The target is a MarR family DNA-binding transcriptional regulator from Pseudomonadaceae.

Target sequence: MVMDRKINVASVRMQPLDPLDPSLELLHFGFRGLTVDADRFLATLGLSRVHHRILYVIARSEEINVGDLAATLGVSKQALHRPLTHLFERELVGYTRQAGRHRFKLLVLSDSGEAVERQASELERSALREAFTATDAAGRDAWDAVMRALAERLN

Starting minibinder sequence: LTQEEKDEISEVLMERWIELHAELRRRRRARRAAAGGLLEDPNEGATPEDYRLMRIMATVDALMMLLLQ

Here is the predicted structure of the unmutated complex.
């Protein structure tokens, strides 16, 4: 059976009020499409997207404490309490400390935490790689330029 | 309380929670090792001190939940 490969966003019965509304909706739905497989994988482990974001940042940081993690994720330290303690209880995250630096307990991934992070990230990379087959190098460059312009508004 | 004050308190509580969790984990691993790896219930053989640490962790968790309000 040949399936229509376009995801039909006809679930969006919304009427555009502006020519840019379809582009805004594609950004929203595109992110959901990028993350859906990773989110399903995480859910099989009792985890959610916030847990992967935590694992992701720790995996790519040489020295990171709870304060650095909160700042990087753009959330309050109190908002990290539940997801971070859950990761500790599941032994996906641990801590280490350097001699003489008691105030800076540093977060690390366990071997299991690294494996979970790697799998979730690979699922997202796989989705992104497949999506990029719909365009060429110029299209990729244009997409990067627009995404960079949007991301820079966070500064 | 300001958000800044909530964050400062939350950081202190989180660090304490991490310390307690690490100590309880160390104690559970020691009990498991002493039993030759046969304990499936993490609380089997827990002492009054283990339960005291668990209660302190629960109290820290409750305090952090109050800060979310």
């Amino acid at each position: 059976m040949v399936m229509d490969r376009k995801i039909n966003v006809a679930s969006v019965r919304m009427q555009p009020l502006d020519p840019l509304d379809p582009s805004l909706e594609l950004l929203h739905f595109g992110f959901r499409g990028l993350t859906v497989d990773a989110d399903r994988f995480l859910a099989t482990l009792g985890l959610s997207r916030v847990h992967h974001r935590i694992l992701y940042v720790i995996a790519r940081s040489e020295e990171i404490n709870v304060g650095d993690l909160a700042a990087t994720l753009g959330v309050s330290k109190q908002a990290l309490h539940r997801p971070l303690t859950h990761l500790f209880e599941r032994e996906l995250v641990g801590y280490t400390r350097q001699a003489g630096r008691h105030r800076f307990k540093l977060l690390v991934l366990s071997d299991s935490g690294e494996a979970v992070e790697r799998q979730a990230s690979e699922l997202e990379r796989s989705a992104l790689r497949e999506a990029f087959t719909a365009t060429d190098a110029a299209g990729r460059d244009a997409w990067d330029a627009v995404m960079r312009a949007l991301a820079e508004r966070l500064n | 309380l300001t958000q800044e004050e909530k964050d400062e308190i939350s950081e202190v509580l989180m660090e304490r929670w991490i310390e307690l969790h690490a100590e309880l984990r160390r104690r559970r691993r020691a009990r498991r090792a002493a039993a030759g790896g046969l304990l499936e219930d993490p609380n089997e053989g827990a002492t009054p001190e283990d339960y005291r640490l668990m209660r302190i962790m629960a109290t820290v968790d409750a305090l952090m939940m109050l800060l979310l309000q």

Every structure and binding outcome here comes from computational prediction, not from measurement.

## Design 1: p.Glu11Asp

Problem: Which way does p.Glu11Asp shift predicted affinity, compared with the starting binder?

Solution: Upward; affinity is predicted to rise. The starting binder cannot be placed reliably on the target. Now Asp11, in the binder's first helix, forms a salt bridge with target Lys77 and rests against Phe104. Aspartate keeps the charge on a shorter arm, which may position it better. This becomes the working design.

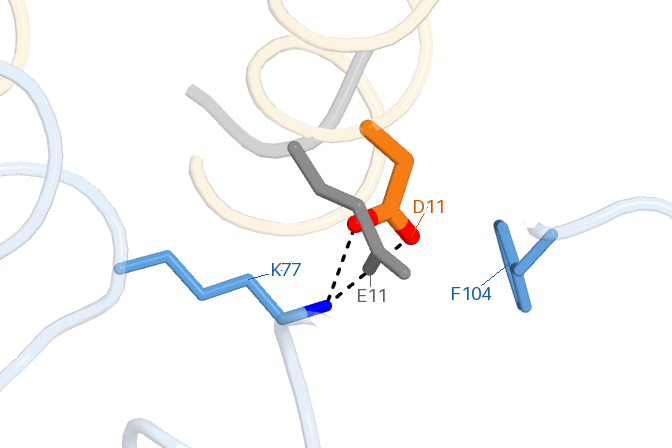
The p.Glu11Asp mutation, with the old side chain in gray, the new one in orange, and target Lys77 and Phe104 in blue. These views use one predicted model apiece and draw its polar contacts as dashes; the text goes by what most predictions agree on, which may be fewer bonds.

## Design 2: p.Ile18Trp

Problem: Does p.Ile18Trp make the modelled complex less stable?

Solution: Yes, it is predicted to be much less stable. Ile18, in the first helix, nestles against target Phe88, Tyr95 and Lys105. With tryptophan, no convincing binding arrangement emerges, perhaps because its rigid double ring is too bulky here. Ile18 stays.

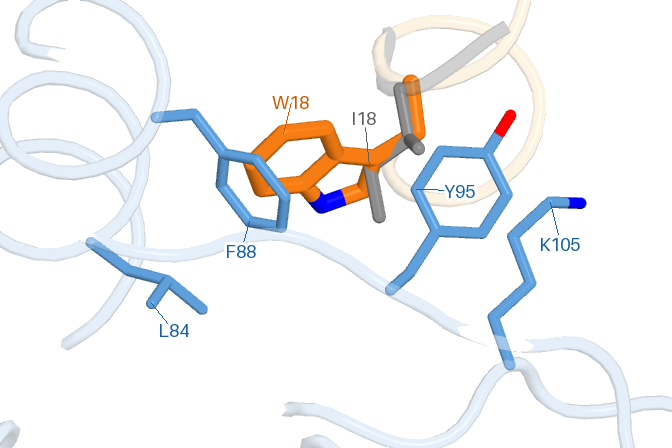
The p.Ile18Trp variant laid onto the earlier pose, beside target Leu84, Phe88, Tyr95 and Lys105.

## Design 3: p.Asp7Tyr

Problem: Is any binding benefit expected from p.Asp7Tyr?

Solution: None. It is a large predicted liability. Asp7, early in the first helix, lies against target Lys77 and hydrogen-bonds to Gln78. Tyrosine leaves the binder's position uncertain, suggesting that a small acid suits these polar neighbours better than a neutral ring. Asp7 stays.

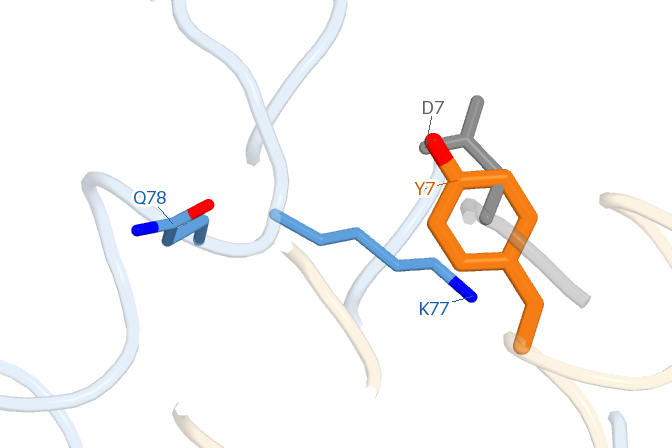
The p.Asp7Tyr mutation with target Lys77 and Gln78.

## Design 4: p.Ile18Leu and p.His21Lys

Problem: What is the call on p.Ile18Leu with p.His21Lys: keep, cut or indifferent?

Solution: Cut; predicted binding worsens sharply. Binder Ile18 and His21 sit a helical turn apart and both touch target Phe88, whose backbone also hydrogen-bonds with His21. The double mutant has no dependable fit. Disturbed packing around Phe88 is plausible, but neither mutation can be blamed alone.

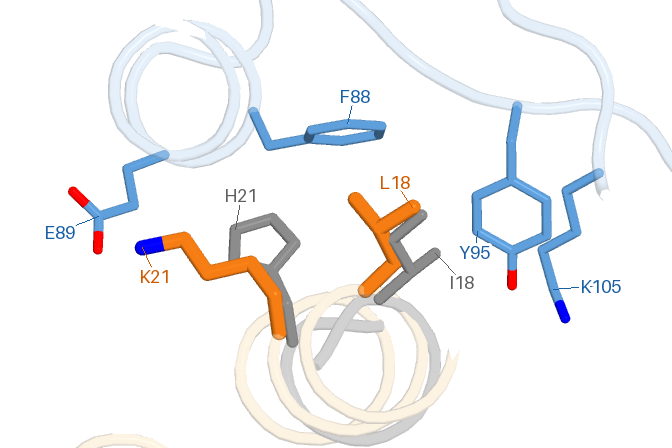
The p.Ile18Leu and p.His21Lys variant laid onto the earlier pose, with target Phe88, Glu89, Tyr95 and Lys105.

## Design 5: p.Leu68His

Problem: Would p.Leu68His hurt the binder's modelled grip on the target?

Solution: Yes, it is expected to weaken binding. Leu68, near the end of the second helix, covers target Gln78 and Ala79. With histidine the docking becomes unclear, possibly because a polar ring replaces leucine's greasy surface poorly. Leu68 stays.

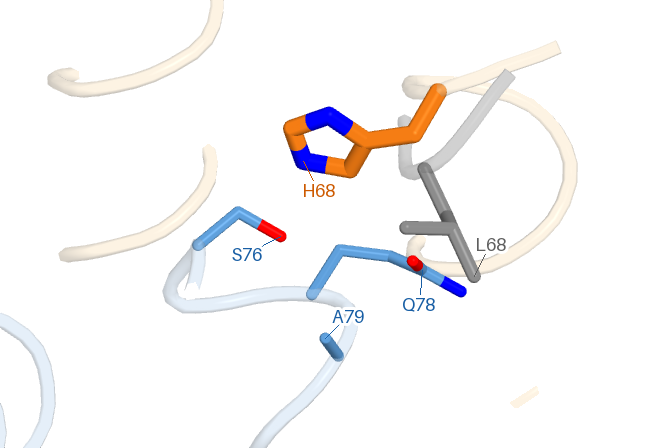
The p.Leu68His mutation with target Ser76, Gln78 and Ala79.

## Design 6: p.Met14Phe

Problem: In which direction does p.Met14Phe move predicted affinity?

Solution: Downward; computed affinity drops. Met14, midway along the first helix, leans on target His81 and Thr85. The phenylalanine variant cannot be placed with confidence. A flexible chain may follow this surface more easily than a stiff ring, and Met14 is retained.

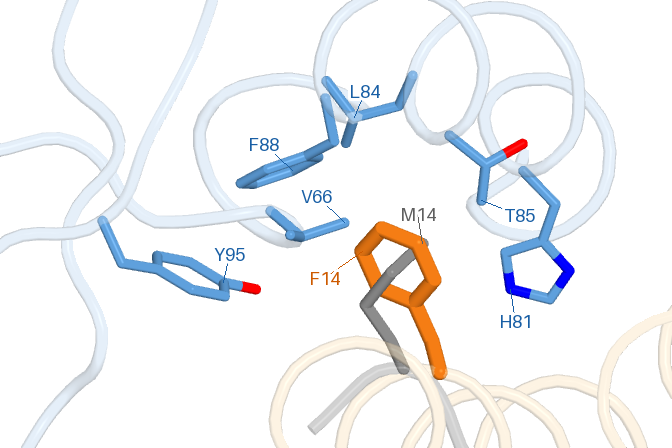
The p.Met14Phe mutation among target Val66, His81, Leu84, Thr85, Phe88 and Tyr95.

## Design 7: p.Asp11Ala and p.Arg25Leu

Problem: Do p.Asp11Ala and p.Arg25Leu together destabilize the modelled association?

Solution: Yes, predicted stability falls. Both original residues make salt bridges from the first helix, Asp11 to target Lys77 and Arg25 to target Glu91. Their uncharged replacements can make neither, and no reliable complex results. Either loss could be responsible, and both mutations are dropped.

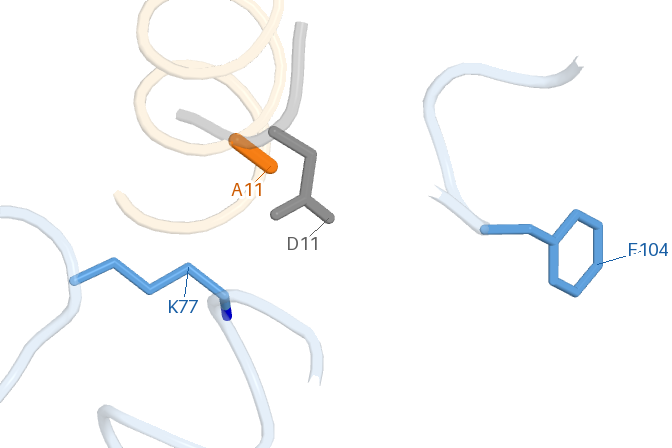
The p.Asp11Ala mutation with target Lys77 and Phe104.

## Design 8: p.Glu15Asp

Problem: Does p.Glu15Asp offer any predicted binding benefit?

Solution: Yes, a large predicted benefit. This first-helix position forms a salt bridge with target Lys105 both before and after, so the contacts do not explain the gain. One possibility is that the shorter acid gives up less freedom of movement on pairing. Asp15 joins the working design.

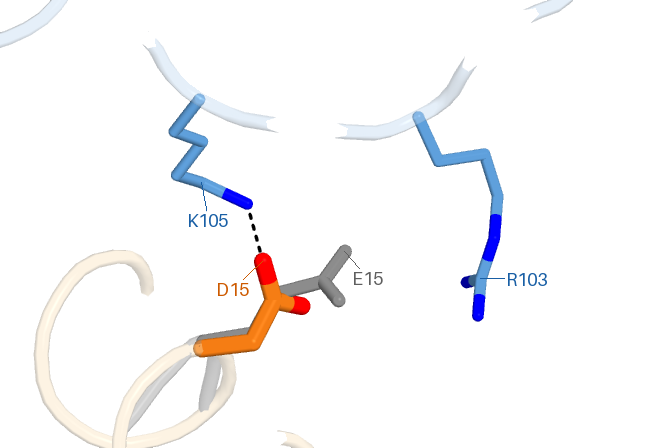
The p.Glu15Asp mutation with target Arg103 and Lys105.

## Design 9: p.Leu67Tyr

Problem: Keep, cut or indifferent: where does p.Leu67Tyr land?

Solution: Cut; modelled binding is much worse. Leu67, in the second helix, only grazes target Gln78, and tyrosine finds no lasting partner. Binder Asp11 gains packing against target Lys77 while Asp7 loses it, and binder Leu68 parts from target Ala79. The harm may therefore be indirect, with the larger ring shifting nearby contacts.

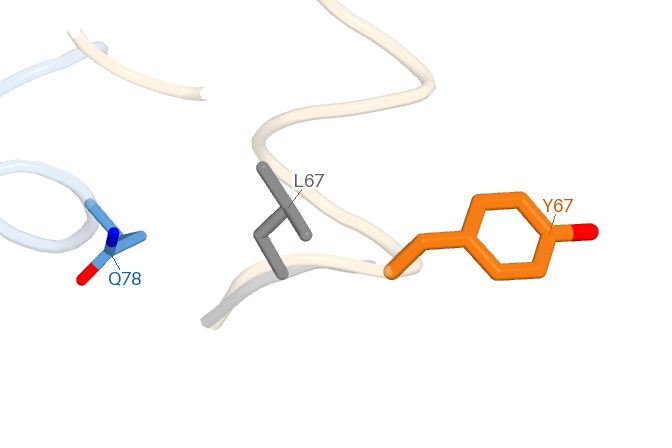
The p.Leu67Tyr mutation with target Gln78.

## Design 10: p.Trp17Lys

Problem: Would p.Trp17Lys loosen the binder's predicted hold?

Solution: Yes, binding is expected to weaken greatly. From the first helix, Trp17 spreads across target His81, Thr85, Phe88 and Glu89. Lysine might in principle pair with Glu89, but the variant has no trustworthy placement. The broad aromatic face probably matters more, and Trp17 stays.

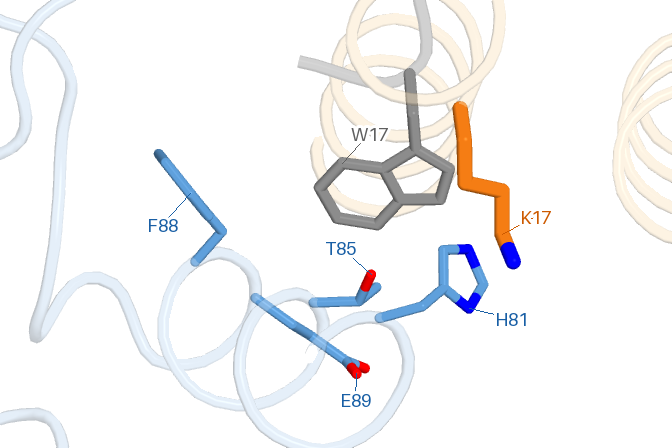
The p.Trp17Lys mutation with target His81, Thr85, Phe88 and Glu89.

## Design 11: p.Met14Phe with Asp15 in place

Problem: Now that the binder carries Asp15, which way does p.Met14Phe shift predicted affinity?

Solution: Downward; predicted affinity drops steeply. Here Met14 touches only target His81, whereas phenylalanine reaches Val66, His81, Leu84, Thr85 and Phe88. However, target His81 loses its packing with binder Trp17 and its hydrogen bond with binder Asp61, and binder Asp7 no longer rests on target Lys77. The ring seems to win its contacts at its neighbours' expense, so Met14 stays.

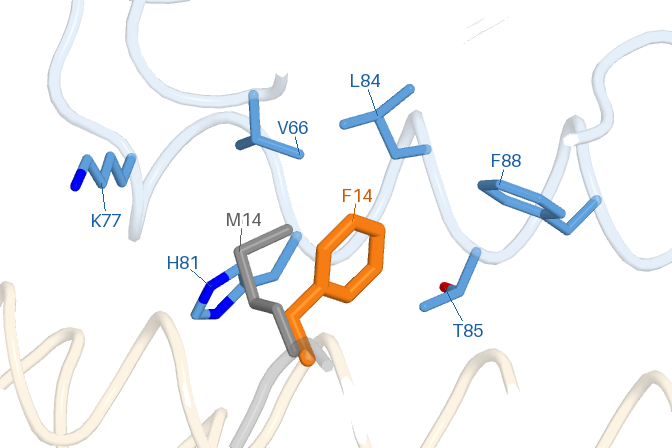
The p.Met14Phe mutation among target Val66, Lys77, His81, Leu84, Thr85 and Phe88.

## Design 12: p.Ile18Met

Problem: Does p.Ile18Met make the modelled association less stable?

Solution: No, it is predicted to become more stable. Methionine keeps isoleucine's contacts with target Phe88, Tyr95 and Lys105 and extends to Val66. Binder Asp15 also settles against Lys105. A slender, unbranched chain apparently adds reach without tryptophan's bulk. Met18 enters the working design.

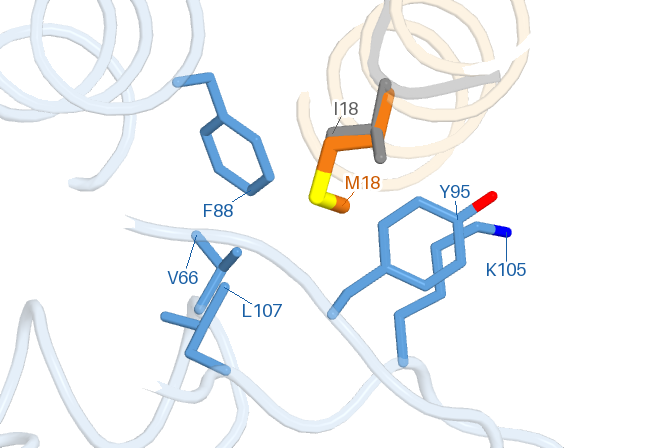
The p.Ile18Met mutation with target Val66, Phe88, Tyr95, Lys105 and Leu107.

## Design 13: p.Leu68Ile

Problem: Is there any predicted binding benefit from p.Leu68Ile?

Solution: None. It is a predicted liability. Isoleucine still meets target Gln78 but misses Ala79, and binder Leu67 takes over from Met64 in packing against Gln78. Leucine and isoleucine are both hydrophobic and equal in size, so the location of the branch likely matters. Leu68 stays.

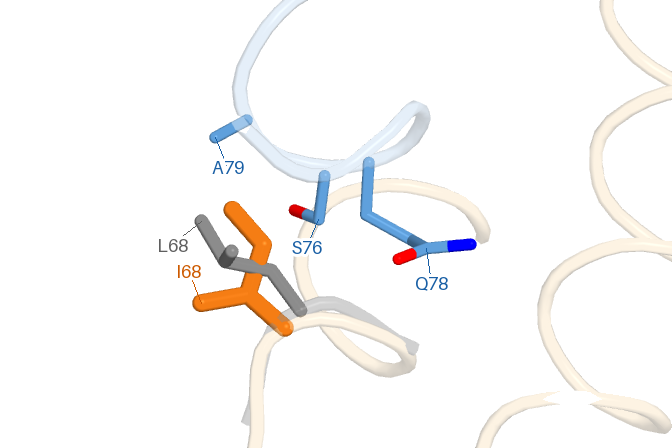
The p.Leu68Ile mutation with target Ser76, Gln78 and Ala79.

## Design 14: p.Met18Ile and p.Met64Val

Problem: What is the verdict on p.Met18Ile with p.Met64Val: keep, cut or indifferent?

Solution: Cut; computed binding worsens greatly. Met18 contacts target Val66, Phe88, Tyr95 and Lys105, while Met64, in the second helix, spans target Gln78 and His81. Without them, the docking is uncertain. Restoring Ile18 alone would simply recreate design 8, which docks convincingly, so the short valine probably adds to the damage.

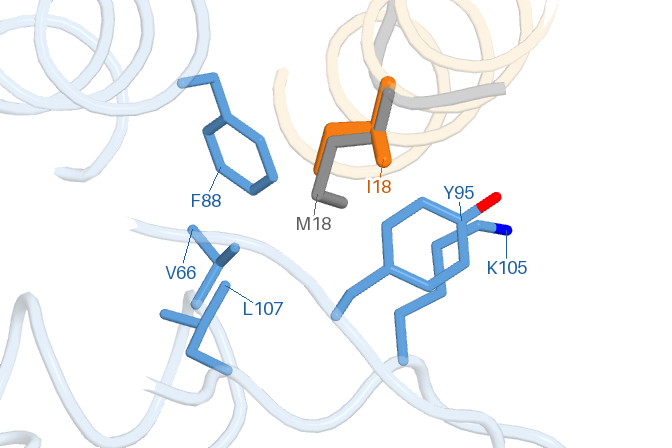
The p.Met18Ile mutation laid onto the earlier pose, with target Val66, Phe88, Tyr95, Lys105 and Leu107.

## Design 15: p.Asp11Gln

Problem: Would p.Asp11Gln hurt the binder's modelled grip?

Solution: Yes, it is predicted to weaken binding severely. Neutral glutamine cannot reproduce Asp11's salt bridge with target Lys77, and no clear binding arrangement remains. Since glutamate also fares worse here, both negative charge and short length appear to count. Asp11 stays.

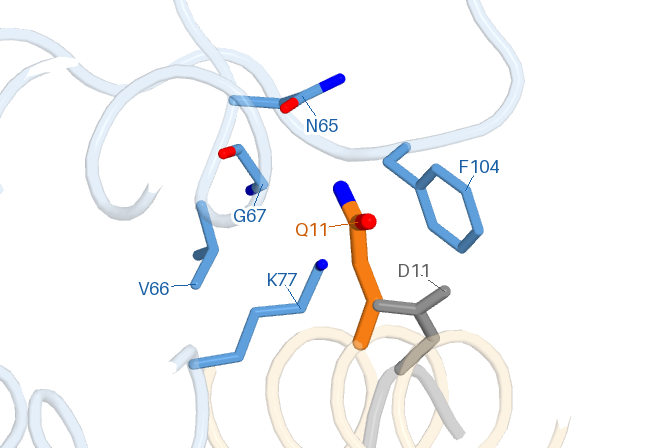
The p.Asp11Gln mutation with target Asn65, Val66, Gly67, Lys77 and Phe104.

## Design 16: p.Glu19Asp and p.Met65Ala

Problem: In which direction do p.Glu19Asp and p.Met65Ala together move predicted affinity?

Solution: Upward; affinity is expected to rise. In the first helix, Asp19 preserves glutamate's salt bridges with target Arg97 and Lys105, although it gives up packing against Lys105. Position 65, in the second helix, has no consistent target contact before or after. The contacts do not explain the gain, and neither mutation can take sole credit. Both join the working design.

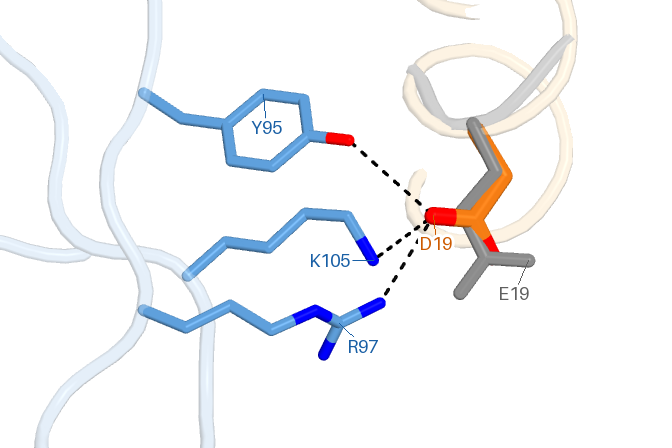
The p.Glu19Asp mutation with target Tyr95, Arg97 and Lys105.

## Design 17: p.Val60Thr and p.Leu68Thr

Problem: Do p.Val60Thr and p.Leu68Thr make the modelled complex less stable?

Solution: Yes, predicted stability falls a long way. In the second helix, position 60 loses its faint touch on target His81, and position 68 keeps target Gln78 but loses Ala79. The first helix changes partners too. Binder Ser10 moves its hydrogen bond from target Gln78 to His81, binder Asp7 and Met14 stop packing against target Lys77, and Met14 picks up target Leu84 and Thr85. The interface may be slipping, though the two mutations' effects cannot be separated. Neither is kept.

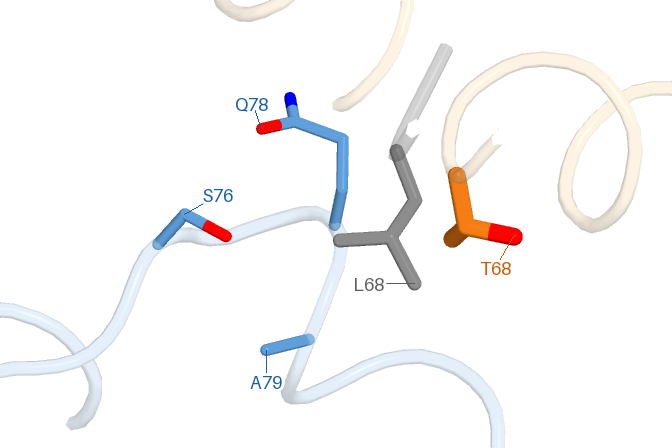
The p.Leu68Thr mutation with target Ser76, Gln78 and Ala79.

## What this target wants

The best overall is design 16, which is predicted to bind far better than the starting binder. It carries p.Glu11Asp, p.Glu15Asp, p.Ile18Met, p.Glu19Asp and p.Met65Ala.

Final sequence: LTQEEKDEISDVLMDRWMDLHAELRRRRRARRAAAGGLLEDPNEGATPEDYRLMRIMATVDALMALLLQ

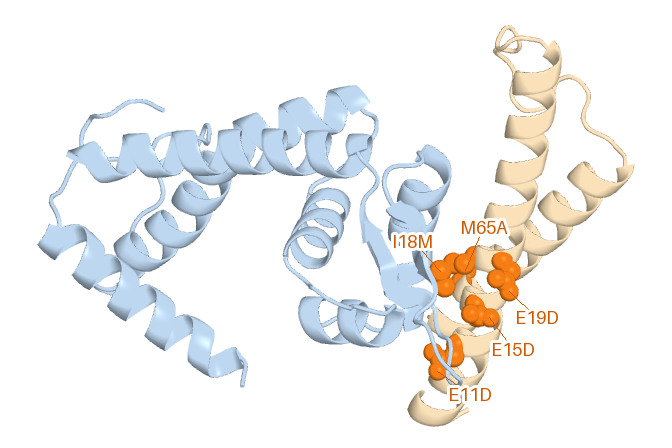
The whole final complex, with the target in pale blue, the binder in pale orange, and side chains that differ from the start as orange spheres.

The predictions favor short acids along the binder's first helix, facing the target's positive charges. Asp7 meets target Lys77 and Gln78, Asp11 pairs with Lys77, Asp15 with Lys105, and Asp19 with Arg97 and Lys105. Aspartate beats glutamate at binder positions 11 and 15, while at 19 the evidence comes only from a double mutation. Farther along, the charges reverse, with binder Arg25 and Arg29 pairing with target Glu91.

In the middle of that helix, the predictions favor a broad aromatic at position 17 and flexible methionines at 14 and 18. Together these cover the target surface around Val66, His81, Phe88 and Tyr95, and binder His21 adds a hydrogen bond to the backbone of Phe88. From the second helix, Asp61 hydrogen-bonds to target His81, Met64 lies across Gln78 and His81, and Leu68 has the shape to reach both Gln78 and Ala79.

The predictions argue against bulky rings at binder positions 7, 14, 18 and 67, a neutral side chain at 11, lysine at 17, and polar or beta-branched replacements for Leu68. They favor side chains that fit while leaving their neighbours' contacts intact, even over ones that touch more of the target.